# A nanobody against the ParE1/3/4 toxin

The binder covers a mostly helical surface of the ParE1/3/4 toxin from Sphaerotilaceae, where hydrophobic side chains lie among charged ones and a strand contributes a tryptophan. Every structure and binding effect described here is a computer prediction, with nothing measured in the laboratory.

Target sequence: MSARQLDWRIQAVESLRVILEHIGEHNLDAAKELFGEICKRLKLVTDFPNLYRASERVEGLREIVVTANYVVPYRITPDAVQVVDIVHARRNWPDPSASALAS

Starting nanobody (VHH): QVQLVETGGGLVQAGGSLRLSCVASGGTSSIYEMGWFRQAPGKERDFVAGIYIGINYTYYQDSVKGRFTISRDNAKNTVYLQMNSLKPEDTAVYYCKADSLGSTSSGSSGDVWGRGTLVTVSS

This is the structural model for those sequences.
């Protein structure tokens, strides 16, 4: 009986880095606070993977609402909680227009 | 309970280099962020550099960008501050700080400070 490990997908790392850099350029304390809040909730999920509700947008995922502005979609596997992305709450996610925007 | 010990401070001539180390012990799996702060006599403690551990992202005060590098050795629970091109204005006591997942109550939740290490840069 052991807690799952936390596994960050590359997309989640890149998204969070961009978010924290943008916020931190104007308010370092706010960036640090957001990161801490994300880490606190992710720690809870490693102990209680079903704590947050299932995603209505992507089957097989669950979503953490961190603030009014940010959502953390994650997946549960036998060994891990996988952080799939960090997205702005109002963003159209998953981005169905990624290939369309390339046009 | 997290404890932090800084080492590596000393006297160095302007233009020189020093490497500070901060070894974390106790409850270290809960640490999500570490960083360095400094305090010159009579001044407030100022941020220098930090690292978001889960995503290995480093960030710096503008005055040290390009001269200082923060890094982490995951196996040793150690954070380093490589200080190059040192200037007299870098003279200060340097403190390591760790933010860890702790109490949900208000105030400093899991913040831990080291005792500091003195860096003196002579002109």
């Amino acid at each position: 009986m052991s807690a799952r490990q936390l596994d960050w997908r590359i997309q989640a790392v890149e998204s969070l880095r961009v978010i924290l850099e943008h916020i931190g350029e104007h308010n370092l304390d706010a960036a640090k606070e957001l990161f801490g809040e994300i880490c606190k909730r992710l720690k809870l999920v490693t102990d209680f993977p079903n704590l947050y509700r299932a995603s209505e947008r992507v089957e097989g995922l669950r979503e953490i609402v961190v603030t009014a502005n940010y959502v953390v979609p994650y997946r549960i596997t036998p060994d891990a909680v996988q952080v799939v992305d960090i997205v702005h709450a109002r963003r159209n996610w998953p981005d169905p227009s990624a290939s369309a925007l390339a046009s | 309970q997290v404890q932090l010990v800084e080492t590596g401070g000393g006297l160095v001539q302007a233009g020189g280099s020093l490497r500070l180390s901060c070894v974390a012990s106790g409850g270290t799996s809960s640490i999500y962020e570490m960083g360095w702060f400094r305090q010159a006599p009579g001044k407030e403690r100022d941020f220098v550099a930090g690292i978001y551990i889960g995503i290995n992202y480093t960030y710096y005060q503008d005055s040290v960008k390009g001269r200082f590098t923060i890094s982490r050795d995951n196996a040793k629970n150690t954070v380093y501050l490589q200080m190059n091109s040192l200037k007299p204005e870098d003279t200060a006591v340097y403190y390591c700080k760790a933010d860890s997942l702790g109490s949900t109550s208000s105030g400093s939740s899991g913040d831990v400070w080291g005792r500091g290490t003195l860096v003196t840069v002579s002109s």

Residues are numbered sequentially along each chain, without an antibody numbering scheme. Mutations are always in the binder, whose binding loops are CDR1, CDR2 and CDR3. Each trial is built on and compared with the current lead, initially the starting design.

## The loops across the helical face

Problem: Trial 1 combines Y32W in CDR1 with Y52V and I53F in CDR2. How does the design fare?

Solution: It is predicted to bind far worse, and the starting design remains the lead. Binder Tyr32 originally rests on target Phe35, Gly36 and Cys39, Tyr52 on target Leu20, Lys32 and Phe35, and Ile53 just grazes Phe35. The variant cannot be placed reliably. Changing so much bulk around Phe35 may spoil the fit, but no single mutation can be blamed.

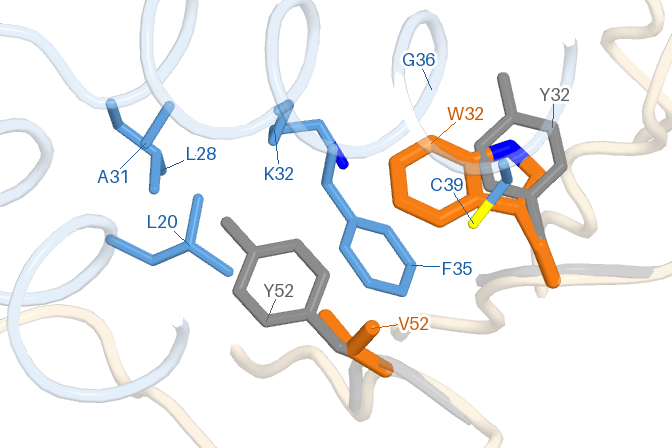
Y32W and Y52V overlaid on the earlier pose near target Leu20, Lys32 and Phe35, with old side chains gray, new ones orange and target residues blue. Only one of the repeated predictions is pictured each time, with dashes for its possible hydrogen bonds; the text follows the consensus of the predictions, so the two can differ.

Problem: Trial 2 makes Y57S and Y59L in CDR2 and L101V in CDR3. What follows?

Solution: The modelled interface deteriorates, so the lead stands. Beforehand, binder Tyr57 lies against target Arg17 and Glu21, Tyr59 touches target Leu28 and hydrogen-bonds to Lys32, and Leu101 covers target Cys39, Lys40 and Lys43. No dependable pose emerges afterward. All the replacements are smaller, so lost packing is a plausible cause.

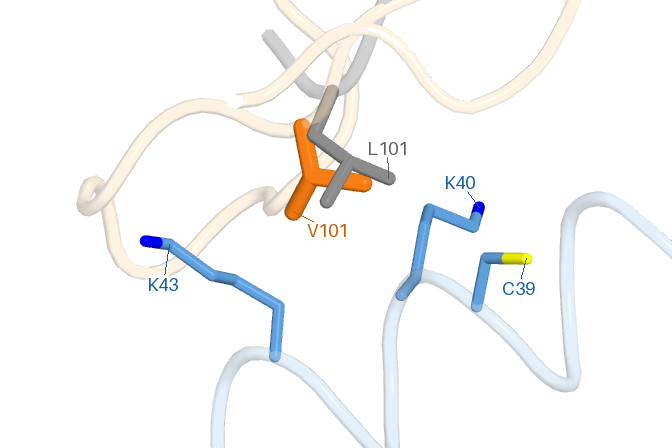
L101V beside target Cys39, Lys40 and Lys43.

Problem: In trial 3, what does Y57H do on its own in CDR2?

Solution: It is predicted to be beneficial and gives a new lead. Binder His57 keeps the tyrosine's packing against target Arg17 and Glu21 and adds a hydrogen bond to Glu21. The compact imidazole ring probably places a donor where the carboxylate can reach it.

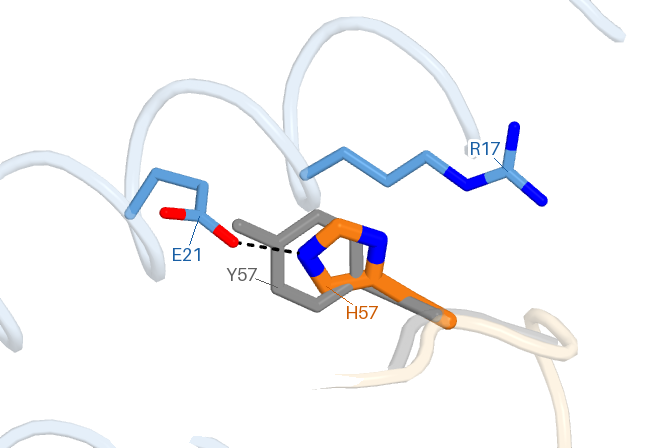
Y57H beside target Arg17 and Glu21.

Problem: Trial 4 pairs E33D in CDR1 with S109K in CDR3. Is the result better or worse?

Solution: The modelled interface improves, and both mutations are carried forward. Binder Glu33 packs against target Lys32 and forms a salt bridge with it; Asp33 keeps only the bridge. Binder residue 109 has no lasting target contact before or after. A shorter acid may hold the charge pair with less flexibility, but the mutations were not tested separately.

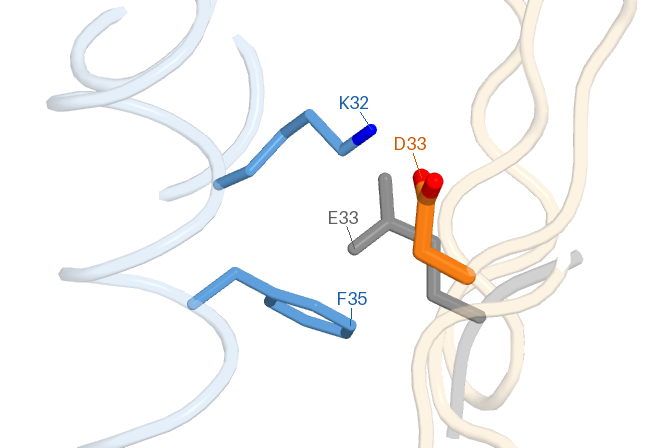
E33D near target Lys32 and Phe35.

Problem: Trial 5 introduces T104S in CDR3. How does the prediction respond?

Solution: The mutation is predicted to be neutral, leaving the lead unchanged. Neither threonine nor serine makes steady contact with the target, which may be why losing a methyl group matters little.

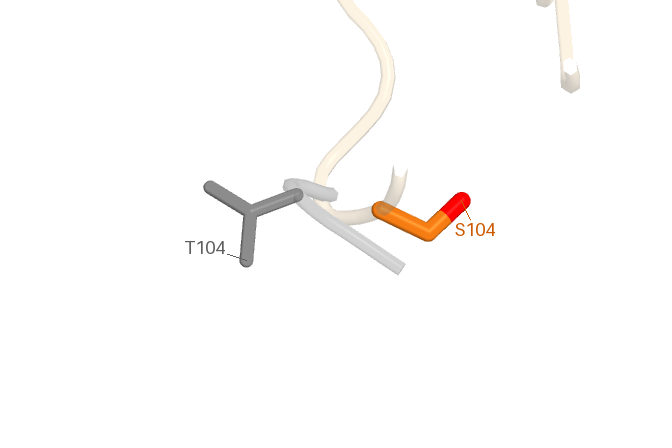
T104S, with no target residue near enough to draw.

## Around target Trp8, Lys32 and Phe35

Problem: Trial 6 brings together I53N and Y59L in CDR2 and D99N in CDR3. What happens?

Solution: The combination is predicted to be strongly deleterious and is dropped. In the current lead, binder Ile53 brushes target Phe35, Tyr59 rests on target Leu28, and Asp99 forms a salt bridge with target Lys32. The variant has no trustworthy pose. Neutral asparagine cannot maintain that bridge, although the other mutations could matter as much.

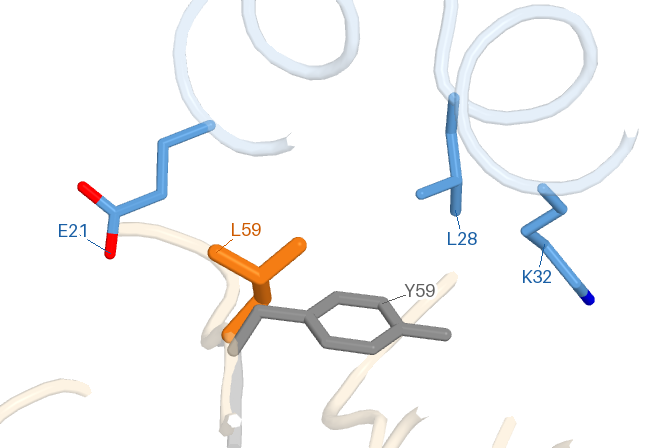
Y59L overlaid on the earlier pose near target Glu21, Leu28 and Lys32.

Problem: Trial 7 combines G54A in CDR2 with T104S and S108D in CDR3. How does it compare?

Solution: This design is predicted to bind better and becomes the lead, with all three mutations retained. Binder Gly54 scarcely reaches target Trp8, whereas Ala54 packs against it. Binder Tyr59 also recovers its hydrogen bond to target Lys32, absent in the previous lead. Binder residues 104 and 108 still make no steady contact. A methyl group on the indole ring is a plausible explanation, especially as T104S alone was neutral, but S108D may contribute.

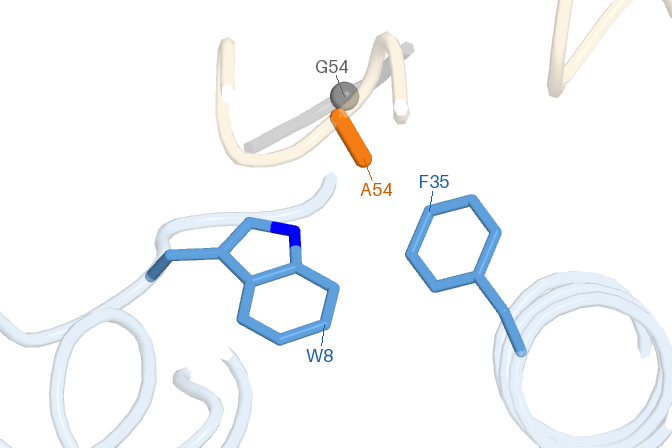
G54A beside target Trp8 and Phe35.

Problem: What comes of Y32M in CDR1 with Y52F in CDR2, in trial 8?

Solution: The modelled interface deteriorates sharply, and neither mutation is kept. Binder Met32 still meets target Phe35, Gly36 and Cys39, and Phe52 still meets target Leu20, Lys32 and Phe35. Elsewhere, binder His57 loses its packing and hydrogen bond with target Glu21, and Tyr59 its hydrogen bond to target Lys32. The tyrosines may help position the loops for these neighboring interactions.

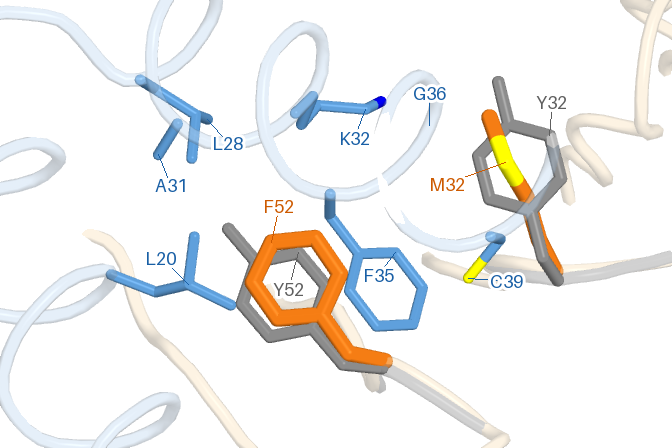
Y32M and Y52F near target Leu20, Lys32, Phe35 and Cys39.

Problem: Trial 9 makes I53V and I55V, both in CDR2. What is the effect?

Solution: Predicted binding is much worse, so the current lead stays. Binder residue 53 grazes target Phe35 either way. Binder Ile55 nestles among target Trp8, Val13, Leu16 and Phe35; Val55 keeps Trp8 and Val13, loses Leu16 and Phe35, and gains packing and a backbone hydrogen bond with Arg17. Binder Ala54 now reaches Phe35, while His57 stops packing on target Glu21. Valine may underfill this hydrophobic patch, though I53V could share responsibility.

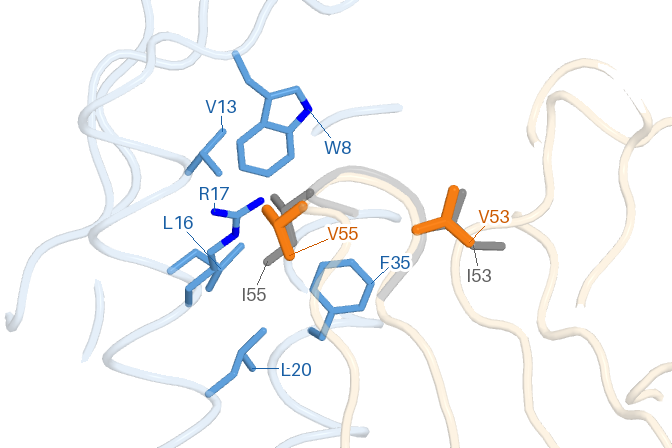
I53V and I55V near target Trp8, Val13, Leu16, Arg17 and Phe35.

Problem: Trial 10 tests Y32F alone in CDR1. Does the design gain or lose?

Solution: The mutation is predicted to be deleterious and is set aside. Binder Phe32 covers target Phe35, Gly36 and Cys39 just as tyrosine does, but binder Tyr59 loses its hydrogen bond to target Lys32. The missing hydroxyl may matter indirectly; the local contacts do not explain how.

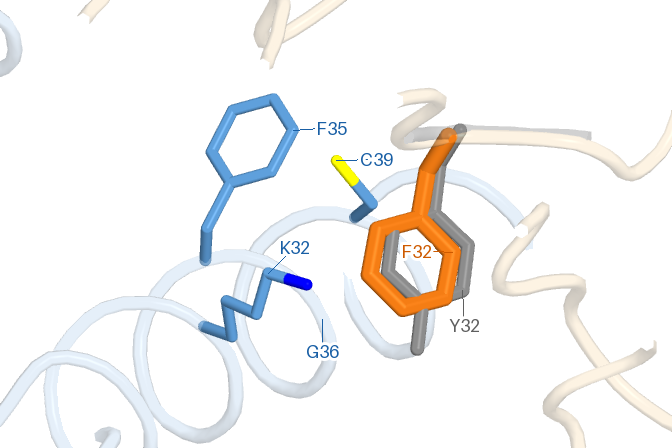
Y32F near target Lys32, Phe35, Gly36 and Cys39.

Problem: In trial 11, D33N in CDR1 accompanies A54P in CDR2. Where does this leave the design?

Solution: It is predicted to bind far worse, and the lead holds. Binder Asp33 had paired with target Lys32 and Ala54 had rested on target Trp8, but the variant's placement is uncertain. Asparagine removes the charge and proline restricts the backbone, and either could be responsible.

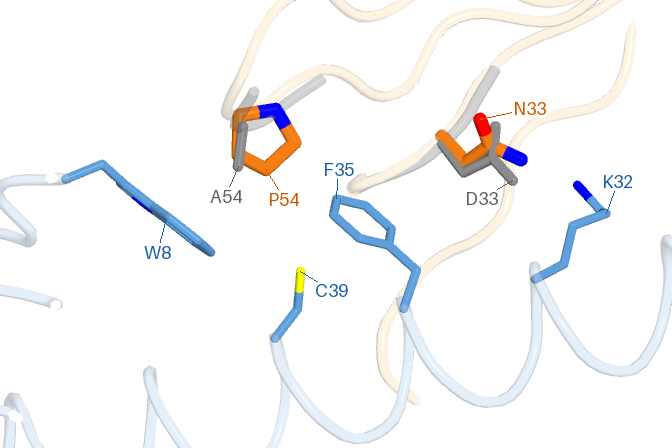
D33N and A54P overlaid on the earlier pose near target Trp8, Lys32 and Phe35.

Problem: Trial 12 joins Y32F in CDR1 to Y52G in CDR2. What is the outcome?

Solution: The pair is predicted to be highly deleterious and is discarded. The lead's Tyr32 and Tyr52 both lean on target Phe35, while the variant finds no convincing pose. Y32F alone costs less, suggesting that removing the ring at binder position 52, which also covers target Leu20 and Lys32, adds to the damage.

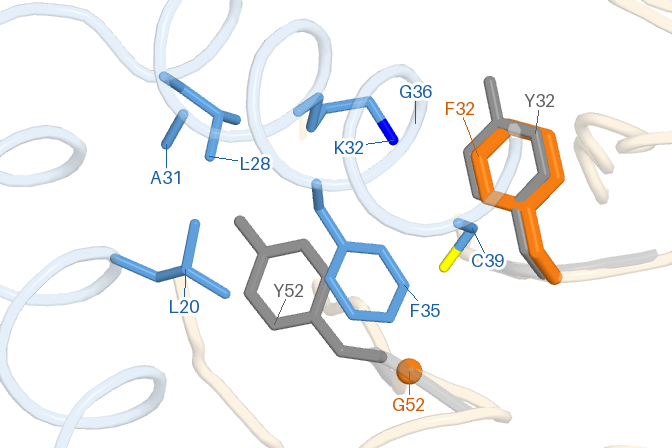
Y32F and Y52G overlaid on the earlier pose near target Leu20, Lys32 and Phe35.

Problem: How does D33Y in CDR1 perform in trial 13?

Solution: The modelled interface deteriorates greatly, so Asp33 stays. Binder Tyr33 packs against target Lys32 but cannot form the salt bridge, and binder Tyr59 loses its hydrogen bond to that lysine. The site appears to favor a negative charge over extra bulk.

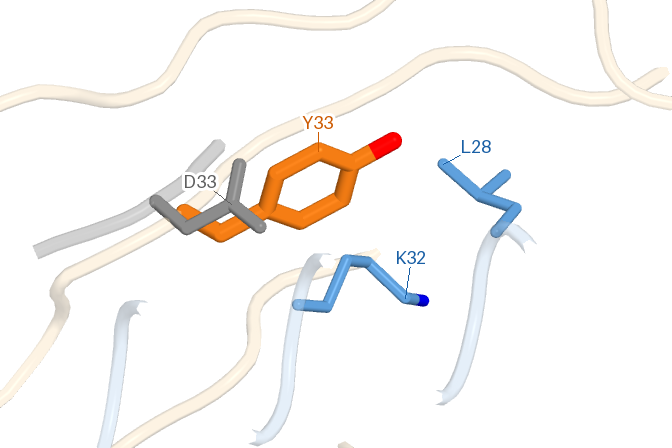
D33Y near target Leu28 and Lys32.

## CDR2 and the stretch near target Leu20 and Glu21

Problem: Trial 14 makes the single CDR2 mutation Y52M. What does it change?

Solution: The variant is predicted to bind worse and does not replace the lead. Binder Met52 retains contact with target Leu20, Lys32 and Phe35. However, binder Asp33 loses its salt bridge to Lys32, and His57 its packing and hydrogen bond with target Glu21. Tyrosine seems to support the surrounding polar contacts in a way that hydrophobic packing alone does not.

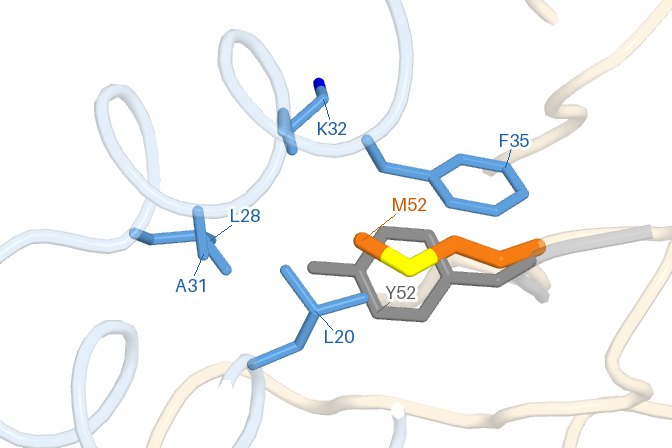
Y52M near target Leu20, Lys32 and Phe35.

Problem: Trial 15 changes adjacent CDR2 residues with H57W and T58E. How do they fare?

Solution: Predicted binding is far worse, and both are dropped. Binder Trp57 keeps contact with target Arg17 and Glu21 and reaches Leu20, but lacks histidine's hydrogen bond to Glu21. Binder Thr58 skims Glu21, whereas Glu58 makes no steady contact. The lost bond, repulsion between the glutamates, or both may outweigh the added packing.

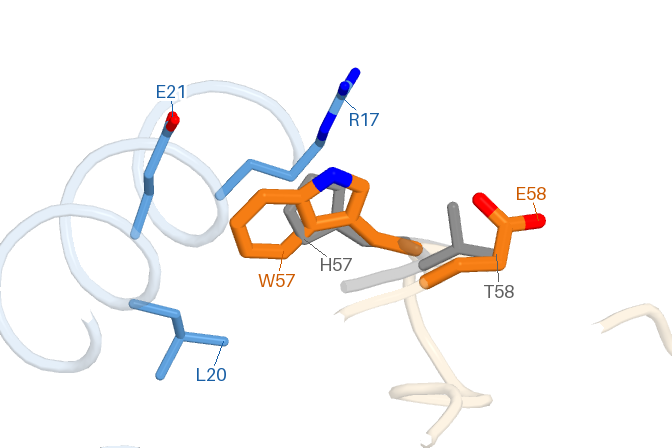
H57W and T58E near target Arg17, Leu20 and Glu21.

Problem: Trial 16 combines Y32F in CDR1 with Y52L and H57A in CDR2. What results?

Solution: The modelled interface deteriorates severely, leaving the lead in place. The binder adopts a different pose. Its residue 32 moves from target Phe35, Gly36 and Cys39 to Arg17, Leu20 and Glu21, and residue 52 from target Leu20, Lys32 and Phe35 to Trp8, Val13 and Leu16. Binder Ala57 only brushes Trp8, and the hydrogen bond to Glu21 is gone. Together, the mutations probably remove too much of what specifies the original orientation.

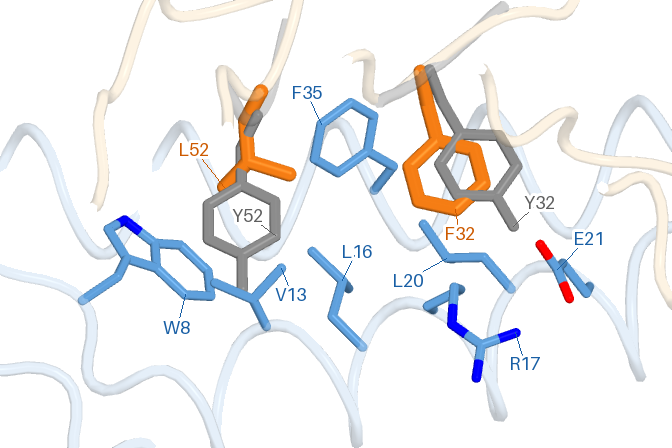
Y32F and Y52L, with the two binders superimposed, near target Trp8, Leu16, Arg17, Glu21 and Phe35.

## What this target wants from a binder

The best design comes from trial 7 and carries E33D, G54A, Y57H, T104S, S108D and S109K. Its interface is modelled with confidence, and it is predicted to bind far better than the starting nanobody.

Final sequence: QVQLVETGGGLVQAGGSLRLSCVASGGTSSIYDMGWFRQAPGKERDFVAGIYIAINHTYYQDSVKGRFTISRDNAKNTVYLQMNSLKPEDTAVYYCKADSLGSSSSGDKGDVWGRGTLVTVSS

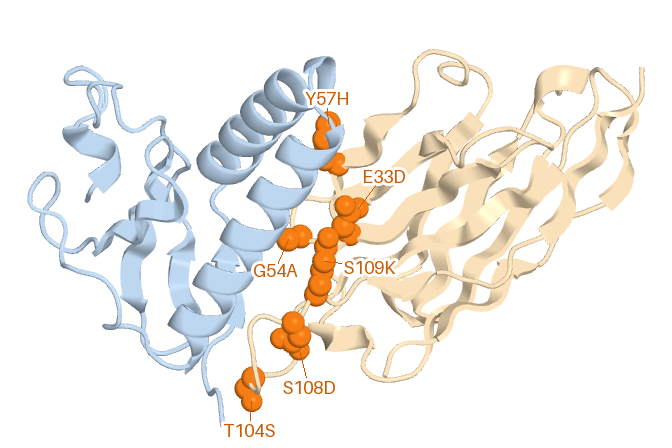
The whole final complex, with the target pale blue, the binder pale orange and side chains that differ from the start as orange spheres.

The predictions favor tyrosines at binder positions 32 and 52, flanking target Phe35. On the hydrophobic patch they favor Ile55, with a small Ala54 against target Trp8, though neither position was tested alone. Binder Phe47, a framework residue never mutated, and Tyr59 cover target Leu28, while Leu101 spans target Cys39, Lys40 and Lys43.

Around target Lys32, the models favor acidic binder residues at 33 and 99 and a hydrogen bond from Tyr59, even with the binder's like-charged Lys97 nearby. At binder position 57 they favor histidine, which both packs and hydrogen-bonds with target Glu21.

The predictions argue against removing those acids, shortening the hydrophobic contact residues, or replacing the flanking tyrosines, even with side chains that touch the same target residues.